# Fitting a Minibinder to a Bacterial Winged Helix-Turn-Helix Domain

How can a small helical protein grip a surface that mixes charged groups, exposed loop backbone and scattered nonpolar side chains? Water already satisfies the polar groups, so a binder must offer them comparable partners while also covering the greasy patches. That is the problem posed by this site on a bacterial winged helix-turn-helix domain-containing protein.

Target sequence: PRPSEDEKEIIRIGQLEVNQLEHKVSVGGSEVVLTLKEYELLRKFLQHPGIVFSRDKLLNDIWGYEFSGETRTVDVHIRTLRQKLGEAGELIETIRGVGYRMAAVK

Starting minibinder, 78 residues: MRLLTEKEARAIVSKEHEKFADIDMKNDLDEEEKEELLEEMKESAGILARELSEAMGGKISAKELFKKIYKIFSALLD

This is the structural model for those sequences.
């Protein structure tokens, strides 16, 4: 069913590679194990390079509109995601006062 | 004695949530450390749920509050 979609099975930016079919993430050829929410955040960023997402937008999109949690939940996950990505974590940029984005350039 | 509002109760939960977020969800937590943190979250959520239910005059049961609070806390580890 997915072969008919425009979505790429593998997304690459710099040393970061994501295989969307296998839910597999690697940096510099080494596999990185992400939680489900960390993966969903990364995937969202990779599909919208350069687009700034607010913390509220990310909370709603990833945890759901009915989740009544705190936006700091997003901040915690961005921190752990960056840590796990190592040097590739710098691709996720903080836009102070606005939110987070994936750098548009490799 | 004045009953606690829902807004005030949420602020109390938010403050405790911040403490868990500050303890740090480091990527180097092993499975035992993660389970210990989840138990701490469960214990704290239980205490808050009972205290807030009583302070709000039973408007929301402790059981209902526990489910909501624990979900909010544990989402830090999703």
């Amino acid at each position: 069913p997915r072969p008919s979609e425009d979505e790429k099975e593998i997304i690459r930016i710099g040393q970061l590679e994501v295989n969307q079919l296998e839910h597999k993430v690697s940096v510099g050829g080494s596999e990185v194990v992400l939680t489900l929410k960390e993966y969903e955040l990364l995937r969202k960023f990779l599909q919208h390079p350069g687009i700034v997402f607010s913390r509220d937008k990310l909370l709603n999109d990833i945890w759901g509109y009915e989740f009544s949690g705190e936006t700091r939940t997003v901040d915690v996950h961005i921190r752990t995601l960056r840590q796990k990505l190592g040097e590739a974590g710098e691709l996720i940029e903080t836009i102070r006062g606005v939110g987070y984005r994936m750098a548009a350039v490799k | 004695m004045r009953l606690l509002t829902e807004k005030e109760a949420r602020a109390i939960v938010s403050k405790e949530h911040e403490k868990f977020a500050d303890i740090d969800m480091k990527n180097d937590l092993d499975e035992e450390e993660k389970e210990e943190l989840l138990e701490e979250m469960k214990e704290s959520a239980g205490i808050l749920a009972r205290e807030l239910s009583e302070a709000m005059g039973g408007k929301i049961s402790a059981k209902e509050l526990f489910k909501k609070i624990y979900k909010i806390f544990s989402a830090l580890l999703d």

Every structure and every effect on binding here is computed rather than measured, with outcomes reflecting how a structure prediction model rates the interface.

At the start, the binder's helix 1 lies against target E70, R72, T73 and R79, and the following loop reaches target T80, Q83 and K84. Helix 3 meets target F67, S68, G69 and V76, while the terminal D78 touches target T35, K37, W63 and H77.

Each mutant is made from, and compared with, the working design, meaning the best one so far. Residues belong to the binder unless marked as the target's.

## 1. E18N and K71R

E18 in helix 1 rests against target R72, and K71 in helix 3 against target F67. What follows from a shorter, neutral residue at 18 and arginine at 71?

Result: The mutant is predicted to strengthen binding and becomes the working design. N18 only grazes target R72, while R71 stays on target F67. Salt bridges appear from R10 to target E70 and from D22 to target R72, as S14 and H17 lose their hydrogen bonds to that arginine. The new charge pairing may explain the gain, as may arginine's flat guanidinium beside an aromatic ring.

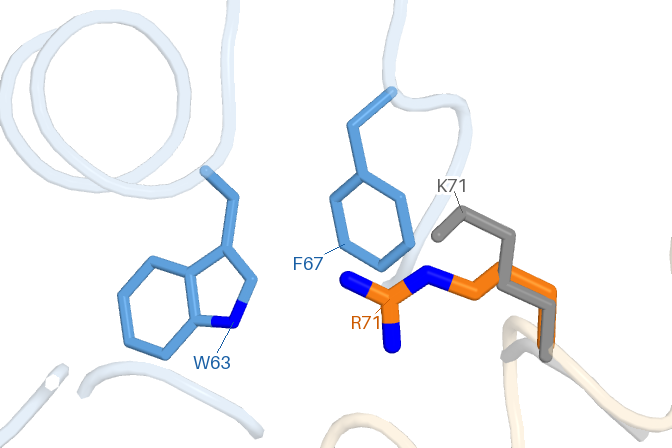
K71R beside target W63 and F67, with the old side chain gray, the new one orange and target residues blue. Throughout, dashed lines are the polar contacts of just the one model drawn; the text follows the consensus of the predictions, so the two can differ.

## 2. A21V, N27Y and I72L

A21 contacts target R72, N27 in the loop hydrogen bonds to target Q83, and I72 lies on target G69. How does reshaping all three affect the interface?

Result: The modelled interface deteriorates sharply, and the binder has no reliable placement. Branched valine could crowd helix 1, or tyrosine could fail to replace the amide's hydrogen bond, but the effects cannot be separated.

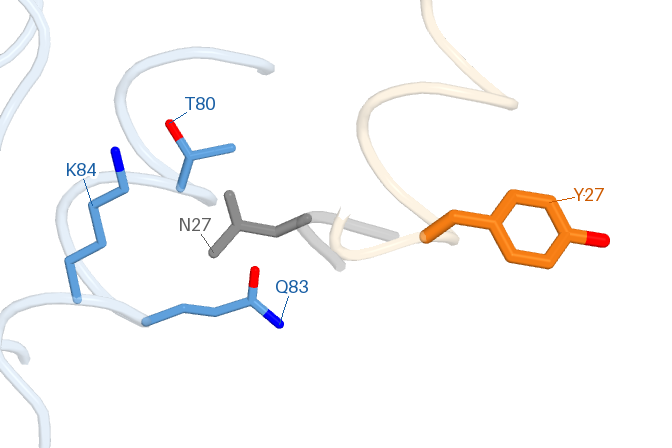
N27Y, overlaid on the working design's pose, near target T80, Q83 and K84.

## 3. A21V and D78G

A21 sits against target R72. D78 touches target K37, hydrogen bonds to target W63, and makes backbone hydrogen bonds to target T35 and H77. What do valine and glycine do here?

Result: Affinity is expected to fall greatly, and no dependable complex emerges. Glycine removes a carboxylate suited to the neighboring lysine and tryptophan, a plausible cost, although A21V may also contribute.

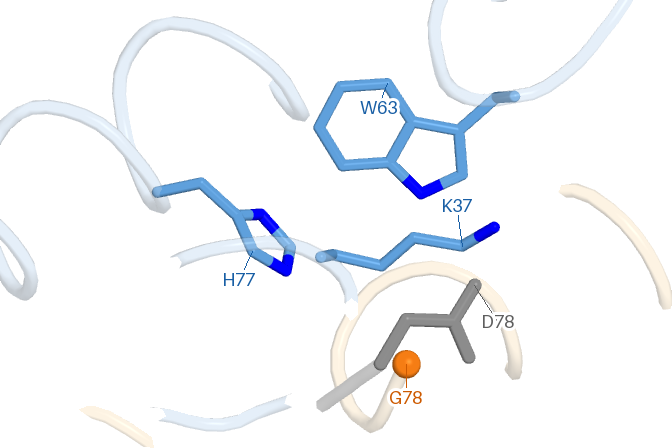
D78G with target K37, W63 and H77.

## 4. N18Y, D22Q and K26Q

Along helix 1, N18 grazes target R72, D22 forms a salt bridge with it, and K26 has no consistent partner. What happens with a ring at 18 and amides at the other two?

Result: These changes are predicted to weaken binding severely, leaving the docking uncertain. Neutral glutamine cannot keep the salt bridge, and tyrosine may be too bulky beside the same arginine.

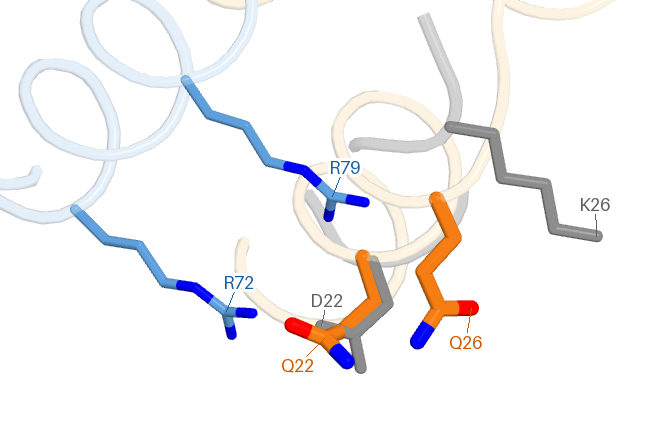
K26Q and D22Q, overlaid on the working design's pose, near target R72 and R79.

## 5. E33Q and R71K

E33 in helix 2 makes no lasting target contact, whereas R71 leans on target F67. How does the design respond to neutralizing one and returning the other to lysine?

Result: It is far inferior by the score, with no trustworthy binding geometry. Lysine keeps the charge, so arginine's shape may matter at 71. However, lysine contacts the same ring in the starting design, and an indirect effect of E33Q remains possible.

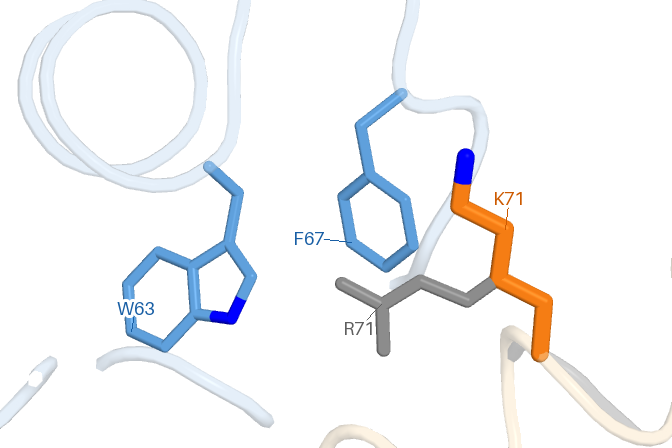
R71K, overlaid on the working design's pose, beside target W63 and F67.

## 6. R71D and L76F

In helix 3, R71 meets target F67, and L76 nestles against target T73 and V76. What comes of placing an acid and an aromatic ring there?

Result: Predicted binding weakens greatly, and the binder's position is unresolved. Aspartate offers little surface for covering a ring, while rigid phenylalanine may not fit the space that leucine occupies.

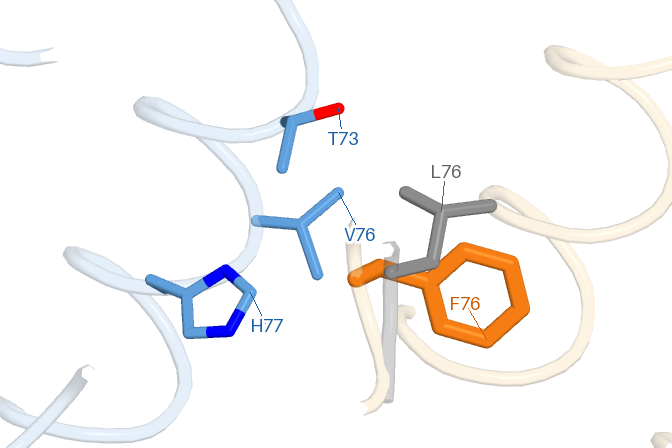
L76F, overlaid on the working design's pose, near target T73, V76 and H77.

## 7. S14G, R71L and D78R

S14 hydrogen bonds to target E70, R71 contacts target F67, and D78 engages target T35, K37, W63 and H77. What is the effect of replacing them together?

Result: The combination is expected to reduce affinity steeply and yields no credible arrangement. A positive side chain beside target K37 is one likely cost. Glycine also removes serine's hydroxyl and may loosen helix 1.

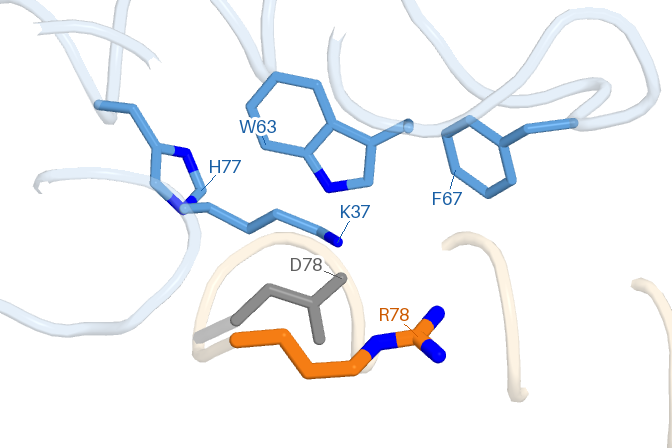
D78R, overlaid on the working design's pose, among target K37, W63, F67 and H77.

## 8. S14D and I72R

S14 shares a hydrogen bond with target E70, and I72 rests on neighboring target G69. How does this target loop receive two new charges?

Result: By the score the mutant is much inferior, and its contacts cannot be assigned reliably. Aspartate probably repels target E70, while arginine brings a water-loving group into a spot previously filled by hydrocarbon.

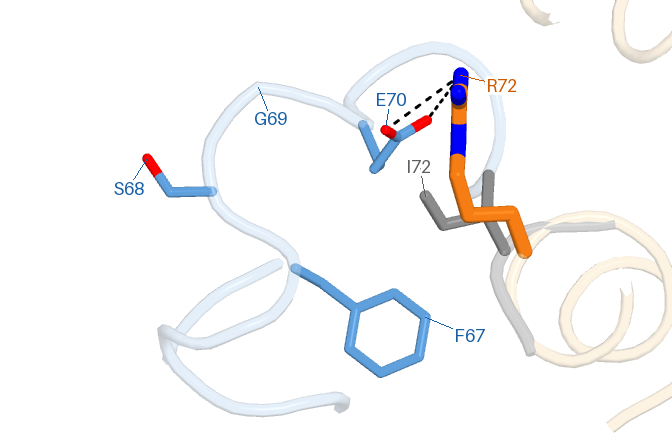
Binder I72R beside target F67, S68, G69 and E70.

## 9. D22S, I72L and A75I

D22 pairs with target R72, I72 touches target G69, and A75 lies against target F67. What happens when the acid becomes serine and both nonpolar residues change shape?

Result: The modelled interface deteriorates badly, with no settled orientation. Losing the salt bridge could be responsible, as could crowding where isoleucine replaces alanine's methyl group.

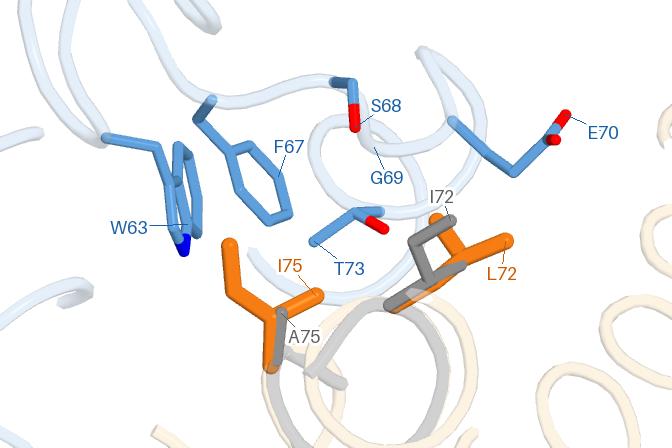
A75I and I72L, overlaid on the working design's pose, near target W63, F67, S68 and G69.

## 10. N18G and R71I

N18 makes only glancing contact with target R72, and R71 lies on target F67. How do glycine and a branched hydrocarbon compare?

Result: A large drop in affinity is predicted. G18 still grazes target R72 and I71 still contacts target F67, but D78 loses its hydrogen bond to target W63. Merely touching the ring seems insufficient. Arginine may help organize the nearby terminus, or glycine may destabilize helix 1.

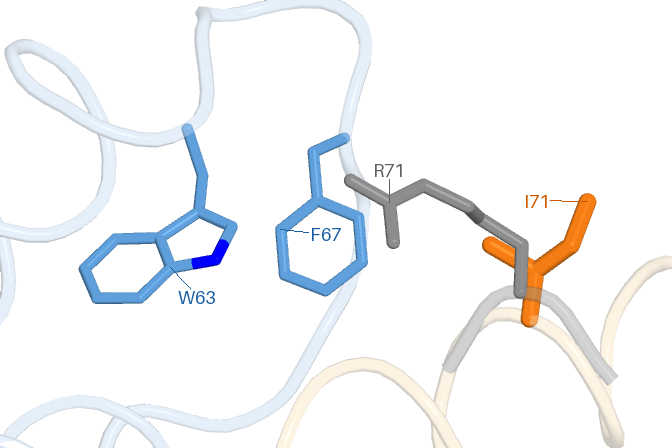
R71I with target W63 and F67.

## 11. K68N and A75F

K68 in helix 3 has no regular target partner, while A75 touches target F67. What follows from an amide at 68 and a phenyl ring at 75?

Result: The pair is predicted to weaken binding drastically, and the complex is poorly defined. Aromatic rings can stack, but only given room, and the space at 75 may admit little more than alanine. Asparagine could also make the helix less stable.

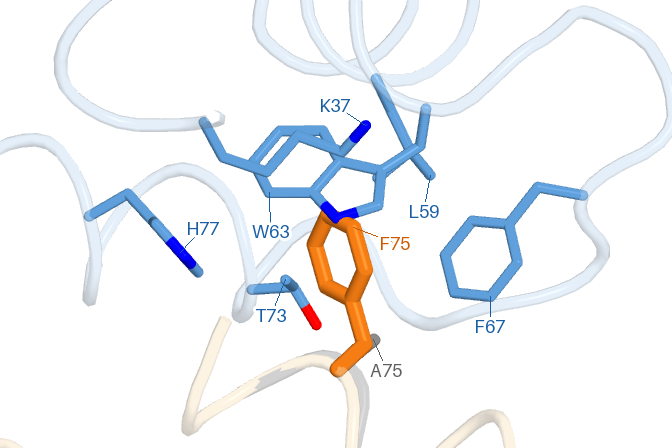
A75F, overlaid on the working design's pose, near target W63, F67, T73 and H77.

## 12. D28N and A55R

Neither D28 in the loop nor A55 in helix 2 consistently touches the target. What does removing a negative charge and adding a positive one do?

Result: The modelled interface improves, and both changes join the working design. Neither N28 nor R55 gains a steady partner, so the contacts do not explain the improvement. An effect on overall charge or binder conformation is conceivable.

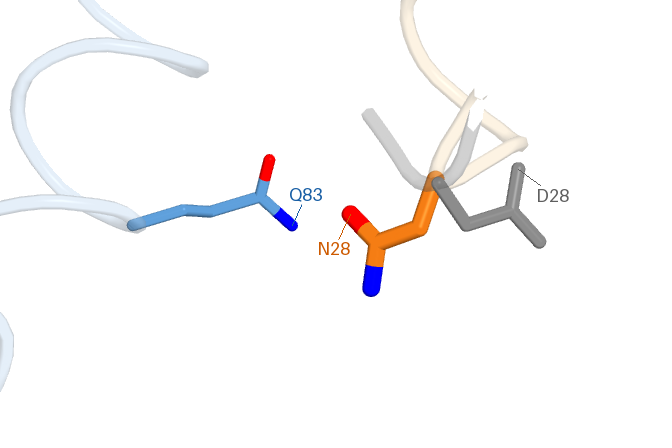
D28N near target Q83.

## 13. R10K and D78N

R10 forms a salt bridge with target E70 and hydrogen bonds to the backbone of target S68 and G69. D78 contacts target T35, K37, W63 and H77. How do close chemical relatives perform in their places?

Result: They are expected to reduce affinity greatly, and the binder cannot be placed with confidence. Lysine lacks arginine's broad array of hydrogen bond donors, and asparagine lacks aspartate's charge. Either difference could disrupt a contact with several partners.

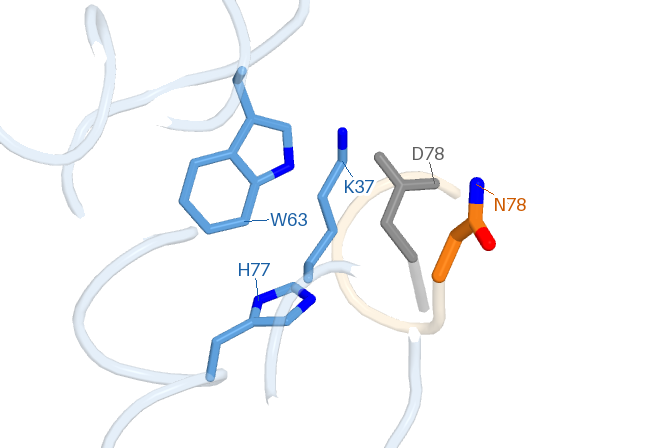
D78N beside target K37, W63 and H77.

## 14. N18D and R71V

N18 brushes target R72, and R71 sits against target F67. What happens with an acid near the target's arginine and valine near its ring?

Result: This mutant is far inferior by the score and has no clear docking mode. Valine's short reach and low helix preference may outweigh any attraction that aspartate offers, though neither change is tested alone.

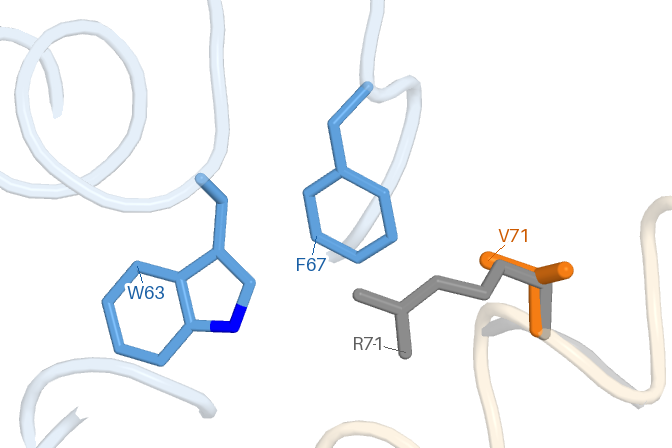
R71V, overlaid on the working design's pose, beside target W63 and F67.

## 15. S14R, D24I and S53A

S14 hydrogen bonds to target E70, D24 skims target V76, R79 and T80, and S53 in helix 2 has no stable target contact. What do a base and two nonpolar residues bring?

Result: The changes are expected to enhance affinity, and all three enter the working design. R14 lies against target E70 and forms a salt bridge with it, while I24 settles onto target V76. A21 loses its close contact with target R72. Better charge matching and hydrophobic packing both plausibly help, and A53 may steady its helix, so no single change earns the credit.

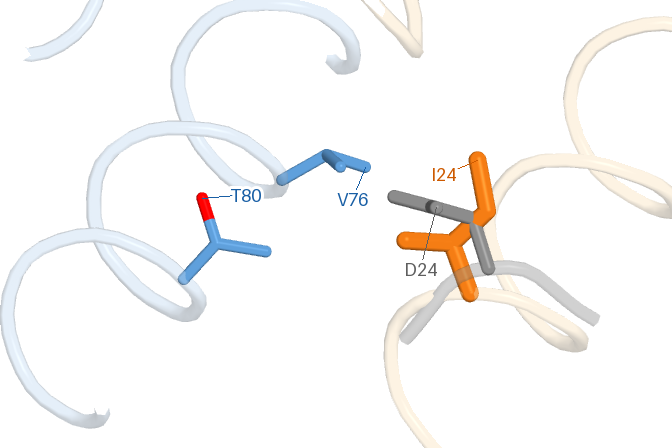
D24I with target V76 and T80.

## 16. R10K, I72R and D78N

R10 engages target S68, G69 and E70, I72 covers target S68 and G69, and D78 meets target T35, K37, W63 and H77. How does the design fare with all three replaced?

Result: Binding is predicted to weaken markedly. K10 has no steady partner, N78 only brushes target K37, W63 and H77, and H17 stops resting on target R72. The binder's new R72 hydrogen bonds to the backbone of target S68, which apparently cannot repay those losses.

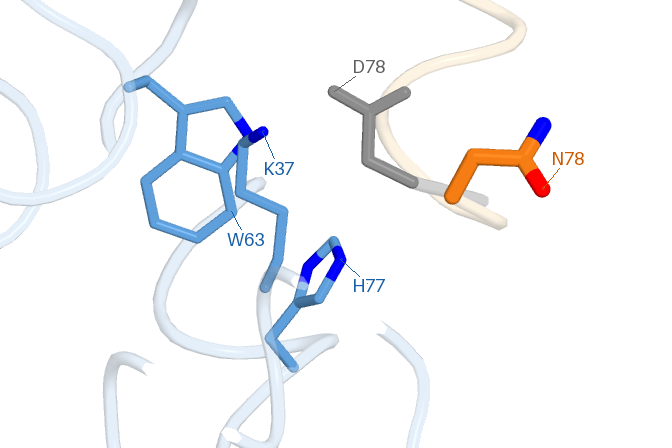
D78N near target K37, W63 and H77.

## 17. N18E, A21W and L76Y

N18 lightly touches target R72, A21 grazes target R72 and V76, and L76 fits against target T73 and V76. What follows from restoring glutamate and adding two aromatic residues?

Result: The modelled interface deteriorates severely, leaving no reliable pose. Since the starting design accommodates E18, crowding by tryptophan or tyrosine seems the likelier cause.

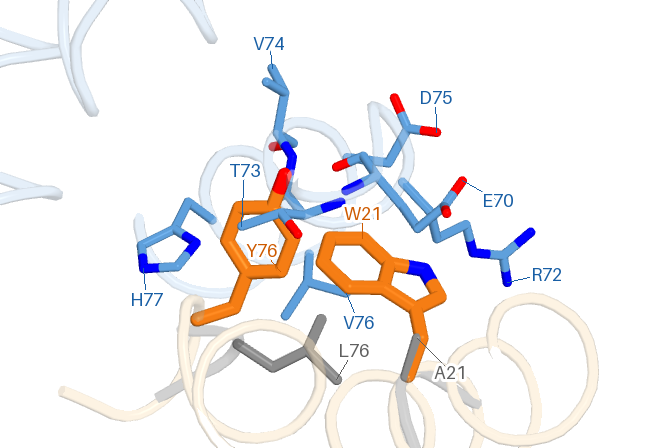
L76Y and A21W, overlaid on the working design's pose, near target R72, T73, V76 and H77.

## 18. A75P and L76V

Near the end of helix 3, A75 contacts target F67, and L76 contacts target T73 and V76. How do proline and valine behave there?

Result: Expected affinity falls steeply, and the binding geometry is uncertain. Proline lacks a backbone amide hydrogen and may distort the turn leading to D78, while valine may fall short of leucine's partners.

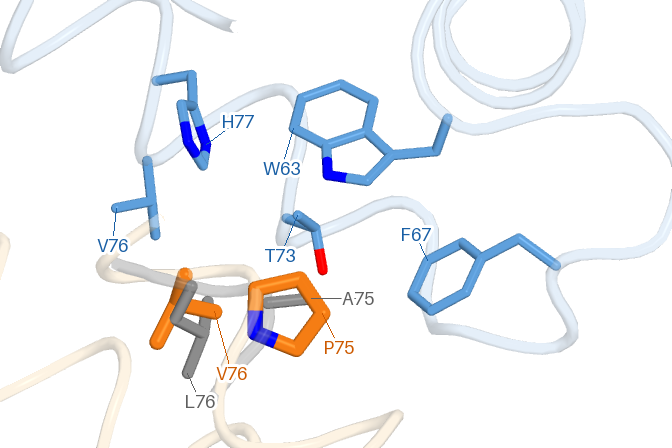
Binder L76V and A75P, overlaid on the working design's pose, near target F67, T73 and V76.

## What the target asks of a binder

The best design is mutant 15, which is far superior to the start by the score and has a confidently predicted interface. It carries S14R, E18N, D24I, D28N, S53A, A55R and K71R.

Final sequence: MRLLTEKEARAIVRKEHNKFADIIMKNNLDEEEKEELLEEMKESAGILARELAERMGGKISAKELFKKIYRIFSALLD

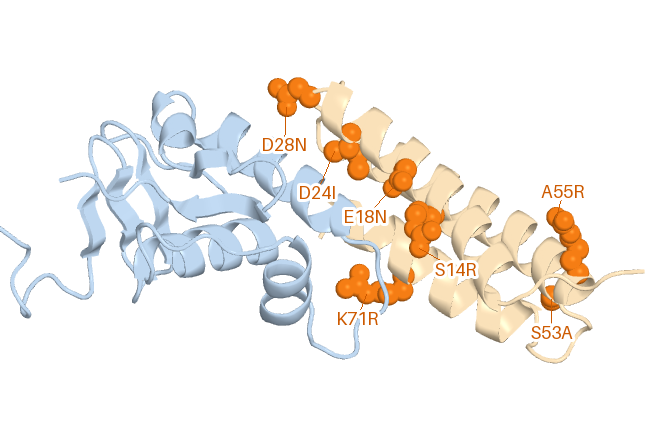
The whole final complex, with the target pale blue, the binder pale orange and side chains that differ from the start as orange spheres.

Because every mutant combines changes, preferences at single positions are inferences. On helix 1, the predictions favor complementary charges: arginines at 10 and 14 for target E70, and aspartate at 22 for target R72. R10 also holds the target loop's backbone, and H17 hydrogen bonds to target T73. Nonpolar I24 and M25 cover target V76, with M25 also engaging target R79.

On helix 3, they favor arginine at 71 and a small alanine at 75 against target F67, isoleucine at 72 over target S68 and G69, and leucine at 76 against target T73 and V76. At the terminus, they favor aspartate at 78 among target T35, K37, W63 and H77. One possible repulsion, between K34 and target K84, remains untested.

The predictions argue against combinations that remove the acids at 22 or 78, replace the arginines at 10 or 71, put an acid at 14, enlarge 21 or 75, or introduce proline into helix 3. Swapping the aliphatic residues at 72 and 76 also fares poorly. Overall, they favor matched charges around snug, modestly sized nonpolar contacts.